The target is a four-helix bundle protein from Bdellovibrionales, and the sequence below may be one domain of it. The binder is a minibinder of 89 residues. Structures and outcomes here all come from computation, none from measurement, so whether any design really binds is unknown.

Target sequence: MARSKHLKIYQDAYHFTRELYRIKLKLPKALKYDLGEQISSSALRMLKGVVVANGSKNKNSSLQVVTLEIEVIWVFLRMLLDLQGISKGEFNLLSERLVEISKQNNNWRSWAKKVDTAVEIV

Starting binder sequence: NLSLLDFSKGGFDSDFVKDFIKNHVSDDISESDKDKFEELLELVLKKADKLSPEELELVEDIAKELDKFGWIDYEEFSKIFKEALKKKQ

Computed backbone of the complex, before any changes:
Amino acid sequence: MARSKHLKIYQDAYHFTRELYRIKLKLPKALKYDLGEQISSSALRMLKGVVVANGSKNKNSSLQVVTLEIEVIWVFLRMLLDLQGISKGEFNLLSERLVEISKQNNNWRSWAKKVDTAVEIV
Amino acid sequence: NLSLLDFSKGGFDSDFVKDFIKNHVSDDISESDKDKFEELLELVLKKADKLSPEELELVEDIAKELDKFGWIDYEEFSKIFKEALKKKQ
Repeated sequence: MARSKHLKIYQDAYHFTRELYRIKLKLPKALKYDLGEQISSSALRMLKGVVVANGSKNKNSSLQVVTLEIEVIWVFLRMLLDLQGISKGEFNLLSERLVEISKQNNNWRSWAKKVDTAVEIV
Repeated sequence: NLSLLDFSKGGFDSDFVKDFIKNHVSDDISESDKDKFEELLELVLKKADKLSPEELELVEDIAKELDKFGWIDYEEFSKIFKEALKKKQ
């Protein structure tokens, strides 16, 4: 198995991205090829950031990408809700998953920063 | 198993840490994170009883975060490494 597949954050980000693609296919035409495309592209960049971080000794820039794409996804997720492209139930489910990804990213960034500091000091 | 390695290149600290990583760290950890933790633990063992209270607290916090991910058992790590540090004097 690829090592990224074993990471919980990777599994959660992959599942989230796949759910976004299913939702994109059902979006009204007016939203599908703009907002739908933008949010799914951000989800793919988030997933790429996780993959790059897994393979990198210095994770700062790749996990920063994950942080930034999560913030962008929040914006587009809210827009889709406000424009009735997704239901409140869909928004709540996706939001819960995105919160869990964000928590894991924050923890991973904290760990990576602490261990880098410890190696320099010890 | 540790006695079979070339101690002149890795030393006791490197072999002990490699054995700990192999037997006590989850396969779910990324290779780069595993390598970084290994590097830290080798440094910790080199300093041994010269570690400041602040340095020891930092290492303990790092281990607790790894336990939070399910990558190690913190109590097992603490027991094994505190015993190893005592033996190095």

The site on the target is mostly helical. Target W111 offers a broad aromatic surface, with N107, W108, S110 and K114 around it. Next to it runs a greasy stretch made of V115, A118, V119, I121 and V122. Charge comes from K59 and K114, which are positive, and D116, which is negative. N54, G55, S56 and K57 form a more polar edge.

The starting binder meets this site mainly with helices 2 and 3. On helix 2, D33 pairs with target K59 and K36 with target D116, while L40 and L43 cover the greasy stretch. On helix 3, I62, L66 and F69 lie against W111, and E65 pairs with K114. Each design below changes the working design, meaning the best one so far.

## Design 1: S32->V / F69->L

What happens when S32, early in helix 2, becomes valine and F69, late in helix 3, becomes leucine?

Result: This design is more likely to bind, by the model, and becomes the working design. S32 hydrogen-bonds to K59 and to the backbone of N54 and S56; V32 gives that up and rests on G55 and K57. L69 keeps F69's contacts with N107 and W111 and adds W108. Greasy contact may repay the lost hydrogen bonds, but the two mutations are not separated.

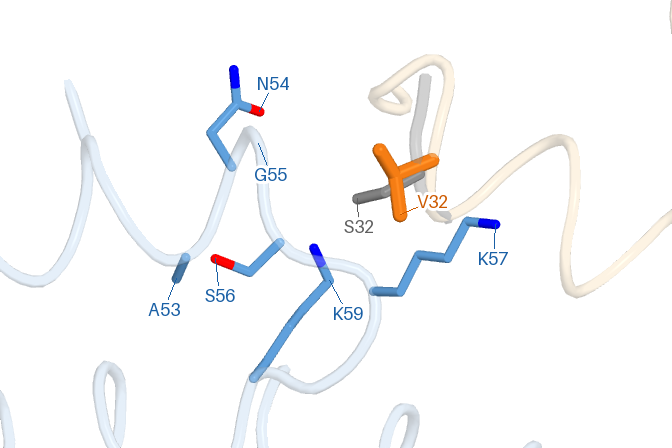
Close-up of S32->V, with the old side chain gray, the new one orange and target residues A53, N54, G55, S56, K57 and K59 blue. The close-ups each come from a single predicted structure, whose polar contacts are dashed; a bond that most other predictions lack is treated as absent in the text.

## Design 2: D33->L / K36->Y / E55->F

Can helix 2 trade two charged residues, D33 and K36, for leucine and tyrosine while E55 on helix 3 becomes phenylalanine?

Result: By the model, it is far less likely to bind, and the working design stays. D33 has a salt bridge with K59 and hydrogen bonds to W108 and W111. K36 pairs with D116 and touches V115; E55 lies against I121 and V122. The new side chains have no reliable predicted placement. Losing two charge pairs is a likely reason, though E55->F may contribute.

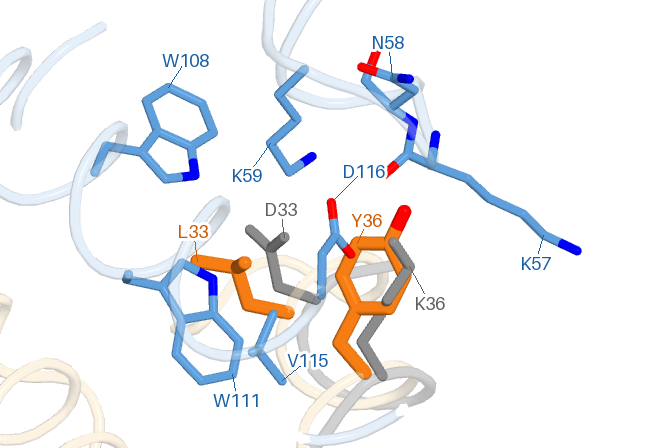
Close-up of D33->L and K36->Y laid onto the earlier design's pose, with target residues K57, N58, K59, W108, W111, V115 and D116.

## Design 3: E65->L / K68->N

Does helix 3 gain from a greasy residue at 65 and a shorter polar one at 68?

Result: Far less likely to bind, by the model; the mutations are dropped. E65 has a salt bridge with K114, a hydrogen bond to S110 and contact with W111. K68 only grazes N107. Because the model is unsure where the new binder sits, the contacts do not explain the drop or show which mutation matters.

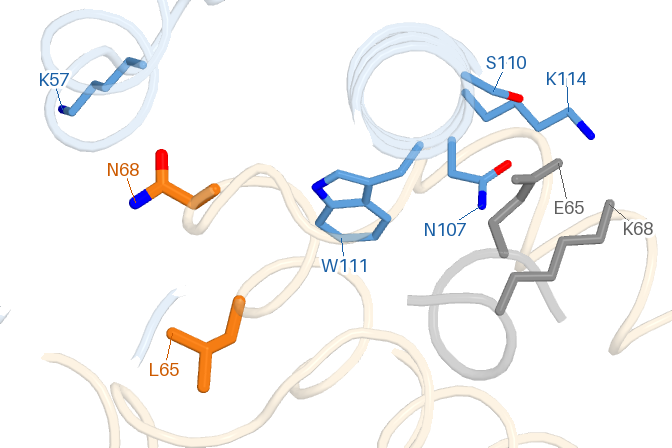
Close-up of E65->L and K68->N laid onto the earlier design's pose, with target residues K57, N107, S110, W111 and K114.

## Design 4: L40->I / E55->D / I62->L

Are three conservative swaps harmless, one on helix 2 (L40) and two on helix 3 (E55 and I62)?

Result: No; the design is far less likely to bind, by the model, and is not carried forward. L40 covers V115, A118 and V119, E55 touches I121 and V122, and I62 lies on W111 and K114. No dependable new contacts can be read. Since charge and greasiness are kept, side-chain shape may matter here, at one position or several.

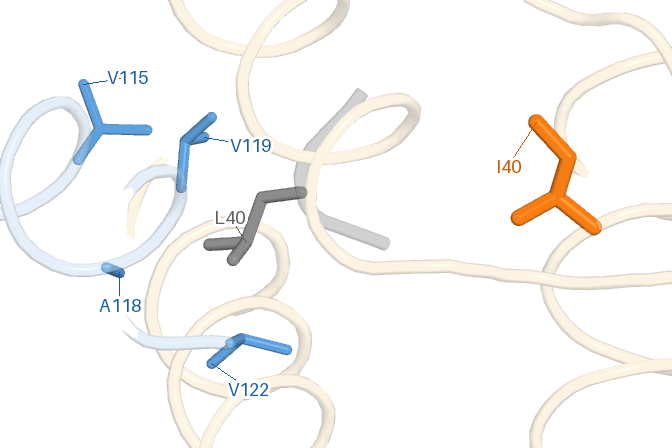
Close-up of L40->I laid onto the earlier design's pose, with target residues V115, A118, V119 and V122.

## Design 5: L43->V / L69->N

What if L43 on helix 2 is trimmed to valine and L69 on helix 3 becomes polar asparagine?

Result: This one is less likely to bind, by the model, so the working design is unchanged. V43 shifts its contact from V119 to V122, and E39 loses V119 as well. N69 holds on to N107 but lets go of W108 and W111. A polar side chain probably suits the two tryptophans less well than leucine, though L43->V may share the blame.

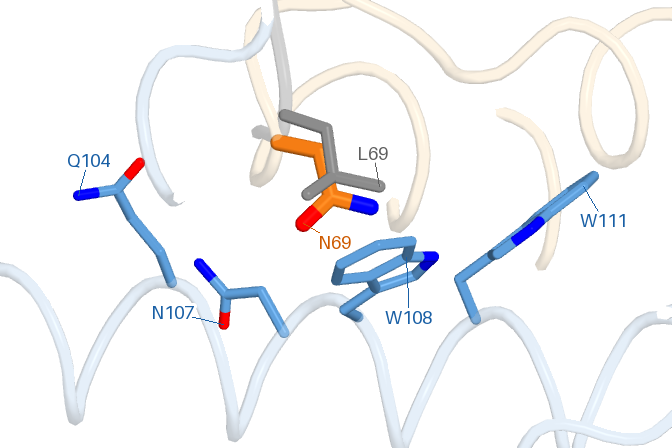
Close-up of L69->N, with target residues Q104, N107, W108 and W111.

## Design 6: D33->A / L43->M / L66->A

Can D33 shrink to alanine, with L43 on the same helix becoming methionine and L66 on helix 3 becoming alanine?

Result: The model makes it far less likely to bind, and all three mutations are set aside. D33 pairs with K59, L43 touches V119 and L66 lies on W111. The predicted pose is too uncertain to give replacement contacts. Alanine cannot pair with K59, which may explain part of the fall, but the other two changes cannot be excluded.

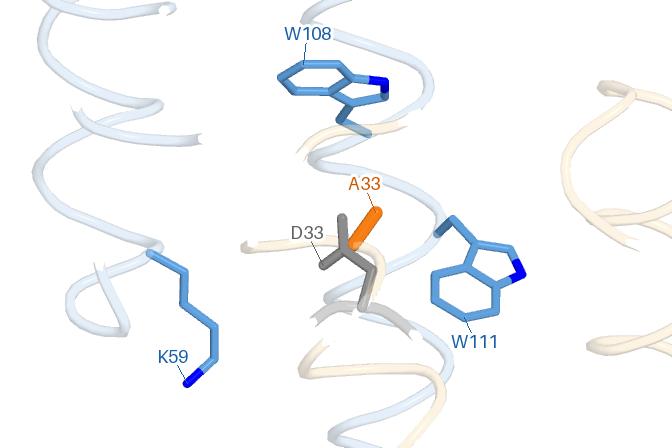
Close-up of D33->A, with target residues K59, W108 and W111.

## Design 7: E55->L / L58->F

Would more greasy bulk on helix 3, leucine at 55 and phenylalanine at 58, improve the fit?

Result: By the model, this is far less likely to bind; the working design remains. E55 sits against I121 and V122, and L58 against A118. Neither new side chain gets a trustworthy position. Phenylalanine is larger than leucine and may crowd the surface near A118, but E55->L changes alongside it.

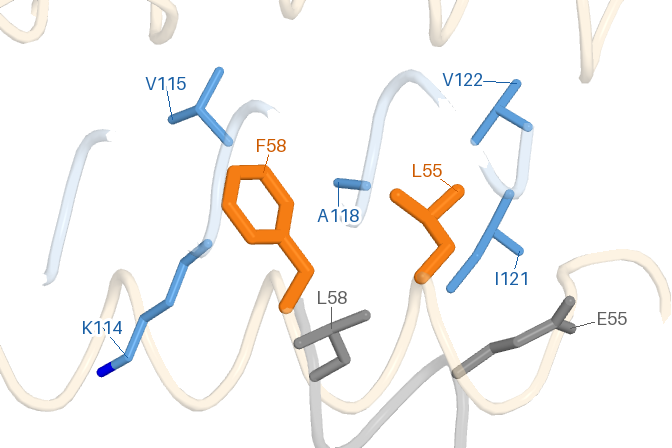
Close-up of E55->L and L58->F, with target residues K114, V115, A118, I121 and V122.

## Design 8: D33->N / D61->H / I62->M

Is a polar but uncharged residue enough at 33, when D61 and I62 on helix 3 also become histidine and methionine?

Result: The design is far less likely to bind, by the model, and goes no further. D33 has its salt bridge with K59 and hydrogen bonds to both tryptophans, D61 skims K114, and I62 covers W111 and K114. The prediction does not settle on a new interface. Asparagine resembles aspartate in size but lacks its charge, so the lost pairing with K59 is a reasonable suspect, not a proven one.

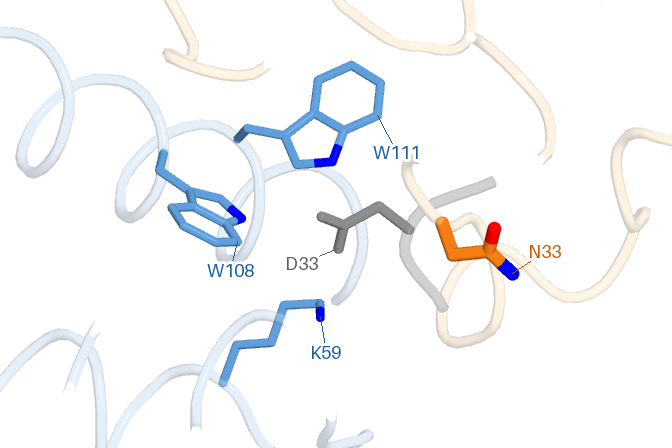
Close-up of D33->N, with target residues K59, W108 and W111.

## Design 9: S30->T / V32->D / L40->K

What do a slightly larger S30, in the loop before helix 2, and charges at V32 and L40 do?

Result: Far less likely to bind, by the model, so nothing changes in the working design. S30 lightly meets N54 and K59, V32 rests on G55 and K57, and L40 covers V115, A118 and V119. What replaces these contacts is unclear. A lysine at 40 would bring charge to a greasy patch, a plausible cost, but the three effects are mixed.

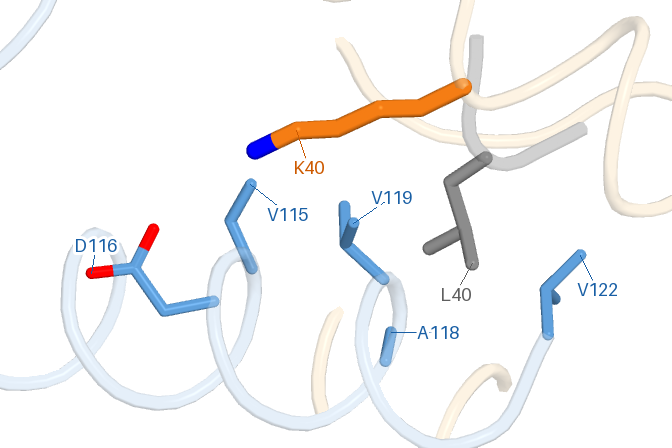
Close-up of L40->K, with target residues V115, D116, A118, V119 and V122.

## Design 10: V32->A / D33->F / E55->N

Can an aromatic ring replace D33 while V32 beside it shrinks to alanine and E55 on helix 3 becomes asparagine?

Result: It is far less likely to bind, by the model, and the previous design is kept. V32 touches G55 and K57, D33 pairs with K59, and E55 lies on I121 and V122. The new arrangement is not predicted with any confidence. Phenylalanine has no charge to offer K59, which may hurt; the smaller V32->A and the change at E55 may hurt too.

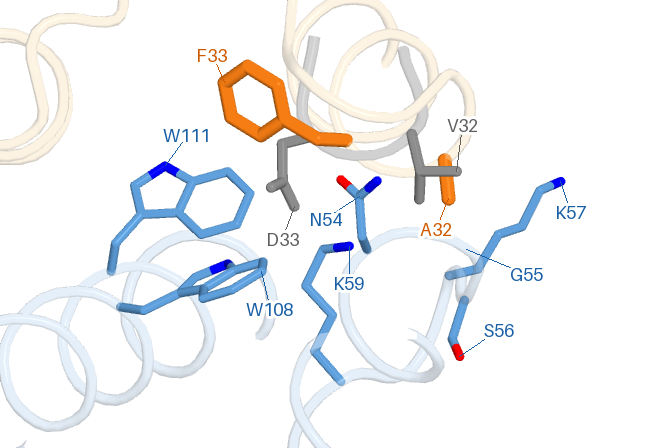
Close-up of V32->A and D33->F, with target residues N54, G55, S56, K57, K59, W108 and W111.

## Design 11: D33->Y / F37->L / L69->F

How does the binder fare with tyrosine at 33, leucine at 37 and phenylalanine back at 69?

Result: By the model it is far less likely to bind, and the working design holds. D33 meets K59, W108 and W111; F37 lies on W111; L69 touches N107, W108 and W111. The altered binder has no dependable pose. Tyrosine is polar but normally uncharged, so losing the pairing with K59 is again a possible reason, with F37->L and L69->F untested alone.

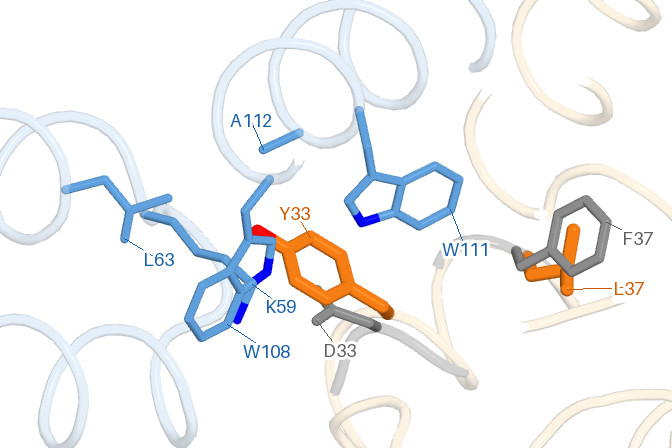
Close-up of D33->Y and F37->L laid onto the earlier design's pose, with target residues K59, L63, W108, W111 and A112.

## Design 12: L43->V / I62->R / E65->H

Can helix 3 carry arginine at 62 and histidine at 65, with valine at 43 on helix 2?

Result: This design is far less likely to bind, by the model, and is abandoned. L43 touches V119, I62 lies on W111 and K114, and E65 forms a salt bridge with K114. No clear successor contacts emerge. Arginine would bring positive charge close to positive K114, a likely problem, though the mutations cannot be told apart.

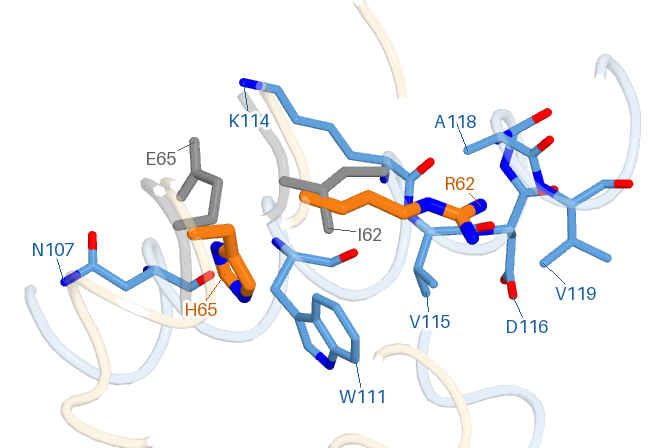
Close-up of I62->R and E65->H laid onto the earlier design's pose, with target residues N107, W111, K114, V115, D116, T117, A118 and V119.

## Design 13: D28->N / L66->F

What if loop residue D28 loses its charge and L66 on helix 3 becomes a larger aromatic?

Result: Far less likely to bind, by the model; the working design is untouched. Yet the listed contacts hardly move: N28 still brushes H6 and L7, as D28 does, and F66 still lies on W111. The contacts therefore do not explain the large drop.

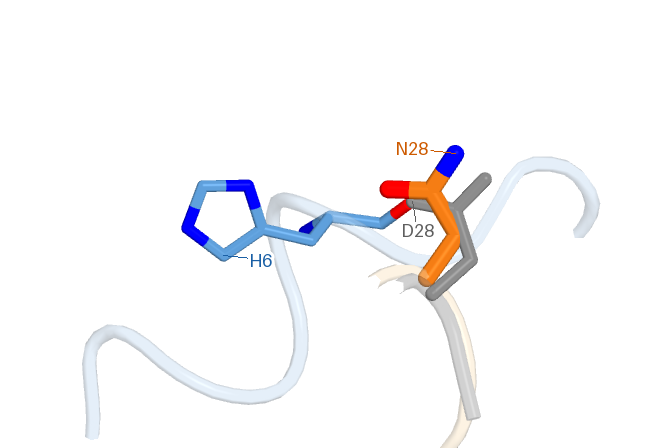
Close-up of D28->N, with target residue H6.

## Design 14: S30->A / I62->F / L69->M

Does the binder accept alanine at 30, phenylalanine at 62 and methionine at 69?

Result: It is far less likely to bind, by the model, and no mutation is kept. S30 has slight contact with N54 and K59, I62 covers W111 and K114, and L69 touches N107, W108 and W111. The replacements cannot be placed with confidence. Both helix 3 changes keep a greasy side chain, so a poorer fit in shape is possible, at either position.

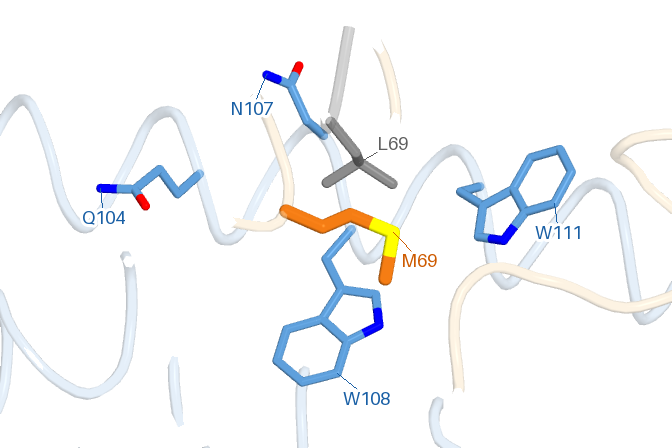
Close-up of L69->M, with target residues Q104, N107, W108 and W111.

## Design 15: L43->K / L66->S / K68->N

Can three polar residues replace L43 on helix 2 and L66 and K68 on helix 3?

Result: Yes; this design is more likely to bind, by the model, and becomes the working design. K43's side chain hydrogen-bonds to the backbone of V119 and lies on V122, where L43 touches V119. S66 swaps greasy contact with W111 for a hydrogen bond to it. N68, like K68, only grazes N107. L58 gains K114, while L40 loses V119. The new hydrogen bonds may help, but no mutation is isolated.

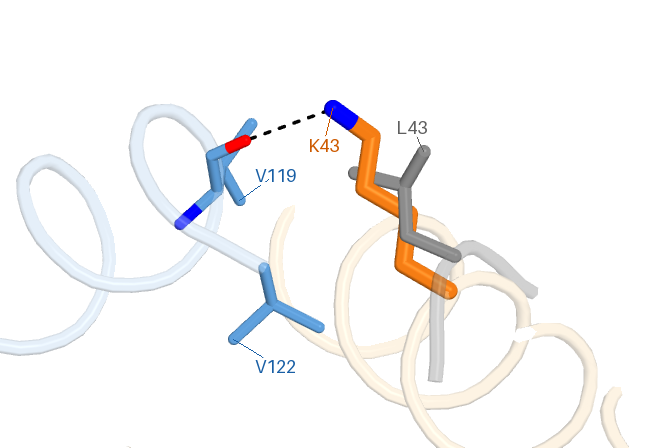
Close-up of L43->K, with target residues V119 and V122.

## Design 16: S30->R / L58->E

What do two charged residues do, arginine in the loop at 30 and glutamate on helix 3 at 58?

Result: The design is far less likely to bind, by the model, so the working design stays. S30 sits against N54, and L58 covers K114, T117, A118 and I121. The prediction gives no firm new contacts. Glutamate probably suits greasy A118 and I121 poorly, but S30->R could also be responsible.

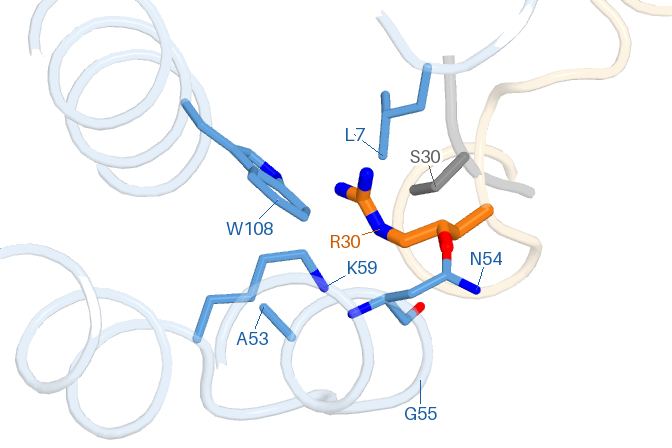
Close-up of S30->R, with target residues L7, A53, N54, G55, K59 and W108.

## Design 17: K36->G / E65->K / L69->Q

Can K36 lose its side chain while E65 reverses its charge and L69 turns polar?

Result: By the model, far less likely to bind, and none of this is carried forward. K36 pairs with D116 and hydrogen-bonds to the backbone of K57. E65 pairs with K114, and L69 covers N107, W108 and W111. The changed binder cannot be placed reliably. Lysine at 65 would put like charges near each other at K114, a probable cost among three changes.

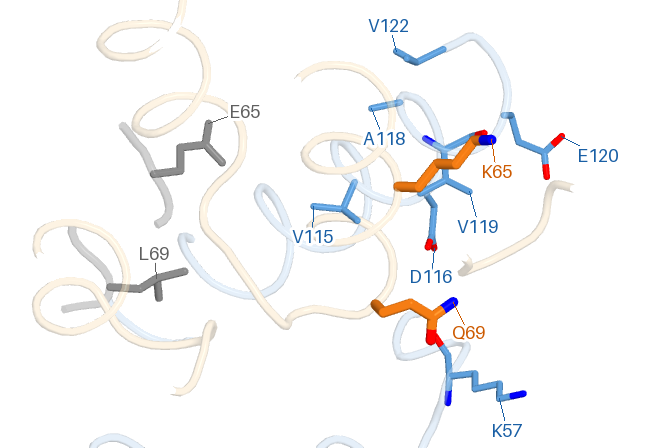
Close-up of E65->K and L69->Q laid onto the earlier design's pose, with target residues K57, V115, D116, A118, V119, E120 and V122.

## Design 18: D27->S / E31->K / E39->N

Do three changes around the rim matter, at D27 in the loop and at E31 and E39 on helix 2?

Result: Hardly; the design is about as likely to bind, by the model, and the working design is retained. D27 only skims H6, and S27 has no lasting contact. E31 touches nothing, while K31 brushes R3. N39 meets V119 more lightly than E39 does. S30's side chain gains a hydrogen bond to the backbone of N54. Small changes in weak contacts fit a flat outcome.

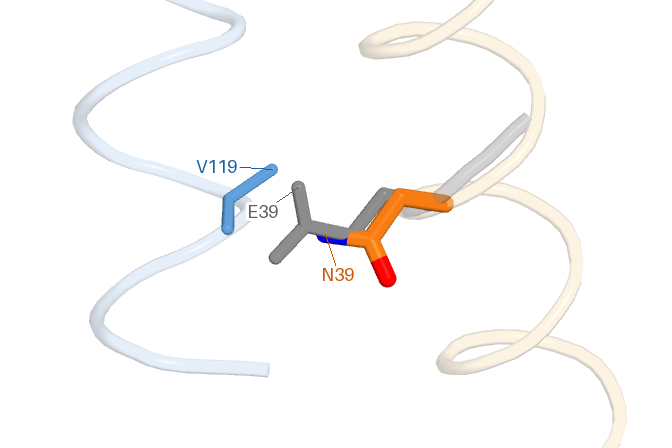
Close-up of E39->N, with target residue V119.

## Design 19: D28->S / I29->M / E65->L

What follows when the loop takes serine at 28 and methionine at 29, and E65 on helix 3 becomes leucine?

Result: This design is more likely to bind, by the model, and becomes the working design. S28 lies on H6, which D28 only grazes, and M29 reaches W111 where I29 merely brushes L7. L65 gives up E65's salt bridge with K114 and its hydrogen bonds, but covers N107, S110, W111 and K114. D61 now contacts K114. Wider greasy contact around W111 may outweigh the lost polar links, though the mutations are not separated.

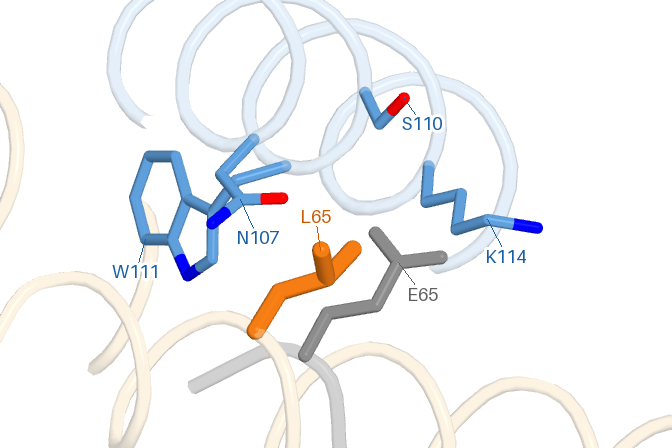
Close-up of E65->L, with target residues N107, S110, W111 and K114.

## The best design

The last working design is the best overall and, by the model, far more likely to bind than the start. It carries S32->V, F69->L, L43->K, L66->S, K68->N, D28->S, I29->M and E65->L.

Final binder sequence: NLSLLDFSKGGFDSDFVKDFIKNHVSDSMSEVDKDKFEELLEKVLKKADKLSPEELELVEDIAKLSDNLGWIDYEEFSKIFKEALKKKQ

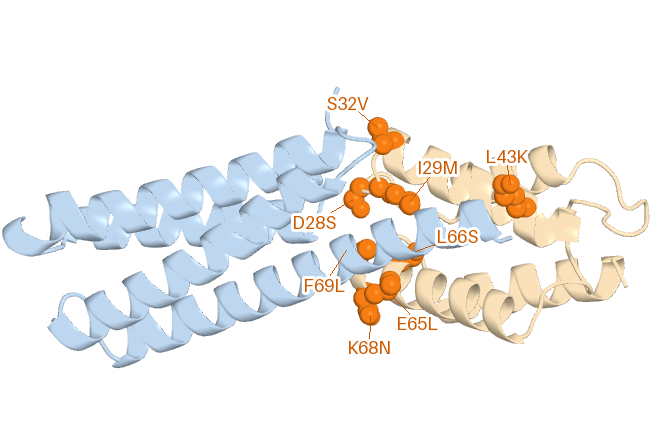
The whole final complex, with the target pale blue, the binder pale orange and the side chains that differ from the start shown as orange spheres.

## What this target wants from a binder

The predictions favor a binder that covers target W111 with greasy side chains and answers the nearby charges. Binder F37, I62, L65 and L69 do most of the covering, helped by M29 and W71. At 69, leucine is the best choice seen; asparagine, glutamine, methionine and phenylalanine all appear in designs that fall, always with other mutations. At 62, keep isoleucine: leucine, methionine, phenylalanine and arginine all sit in failing combinations.

Keep aspartate at 33, facing K59. Five uncharged replacements coincide with large drops, a consistent pattern though never a solo test. Lysine at 36, facing D116, also looks worth keeping. Binder D61 pairs with K114 in the final model, which may be why E65 can become leucine there. The same change fails earlier alongside K68->N, so its value seems to depend on its surroundings.

Against the greasy stretch from V115 to V122, the predictions favor leucine at 40 and 58, and glutamate at 55. Lysine at 43 and serine at 66 appear in a winning design, so polar residues can suit this site where they find hydrogen bonds. At the polar edge, valine at 32 and serine at 30 are the safer choices.

Avoid removing the charge at 33, placing positive charge beside K114, or putting charge at 40 or 58. Be wary, too, of swaps that look conservative. Most of these lessons come from combined mutations, so single changes would be the clearest next test.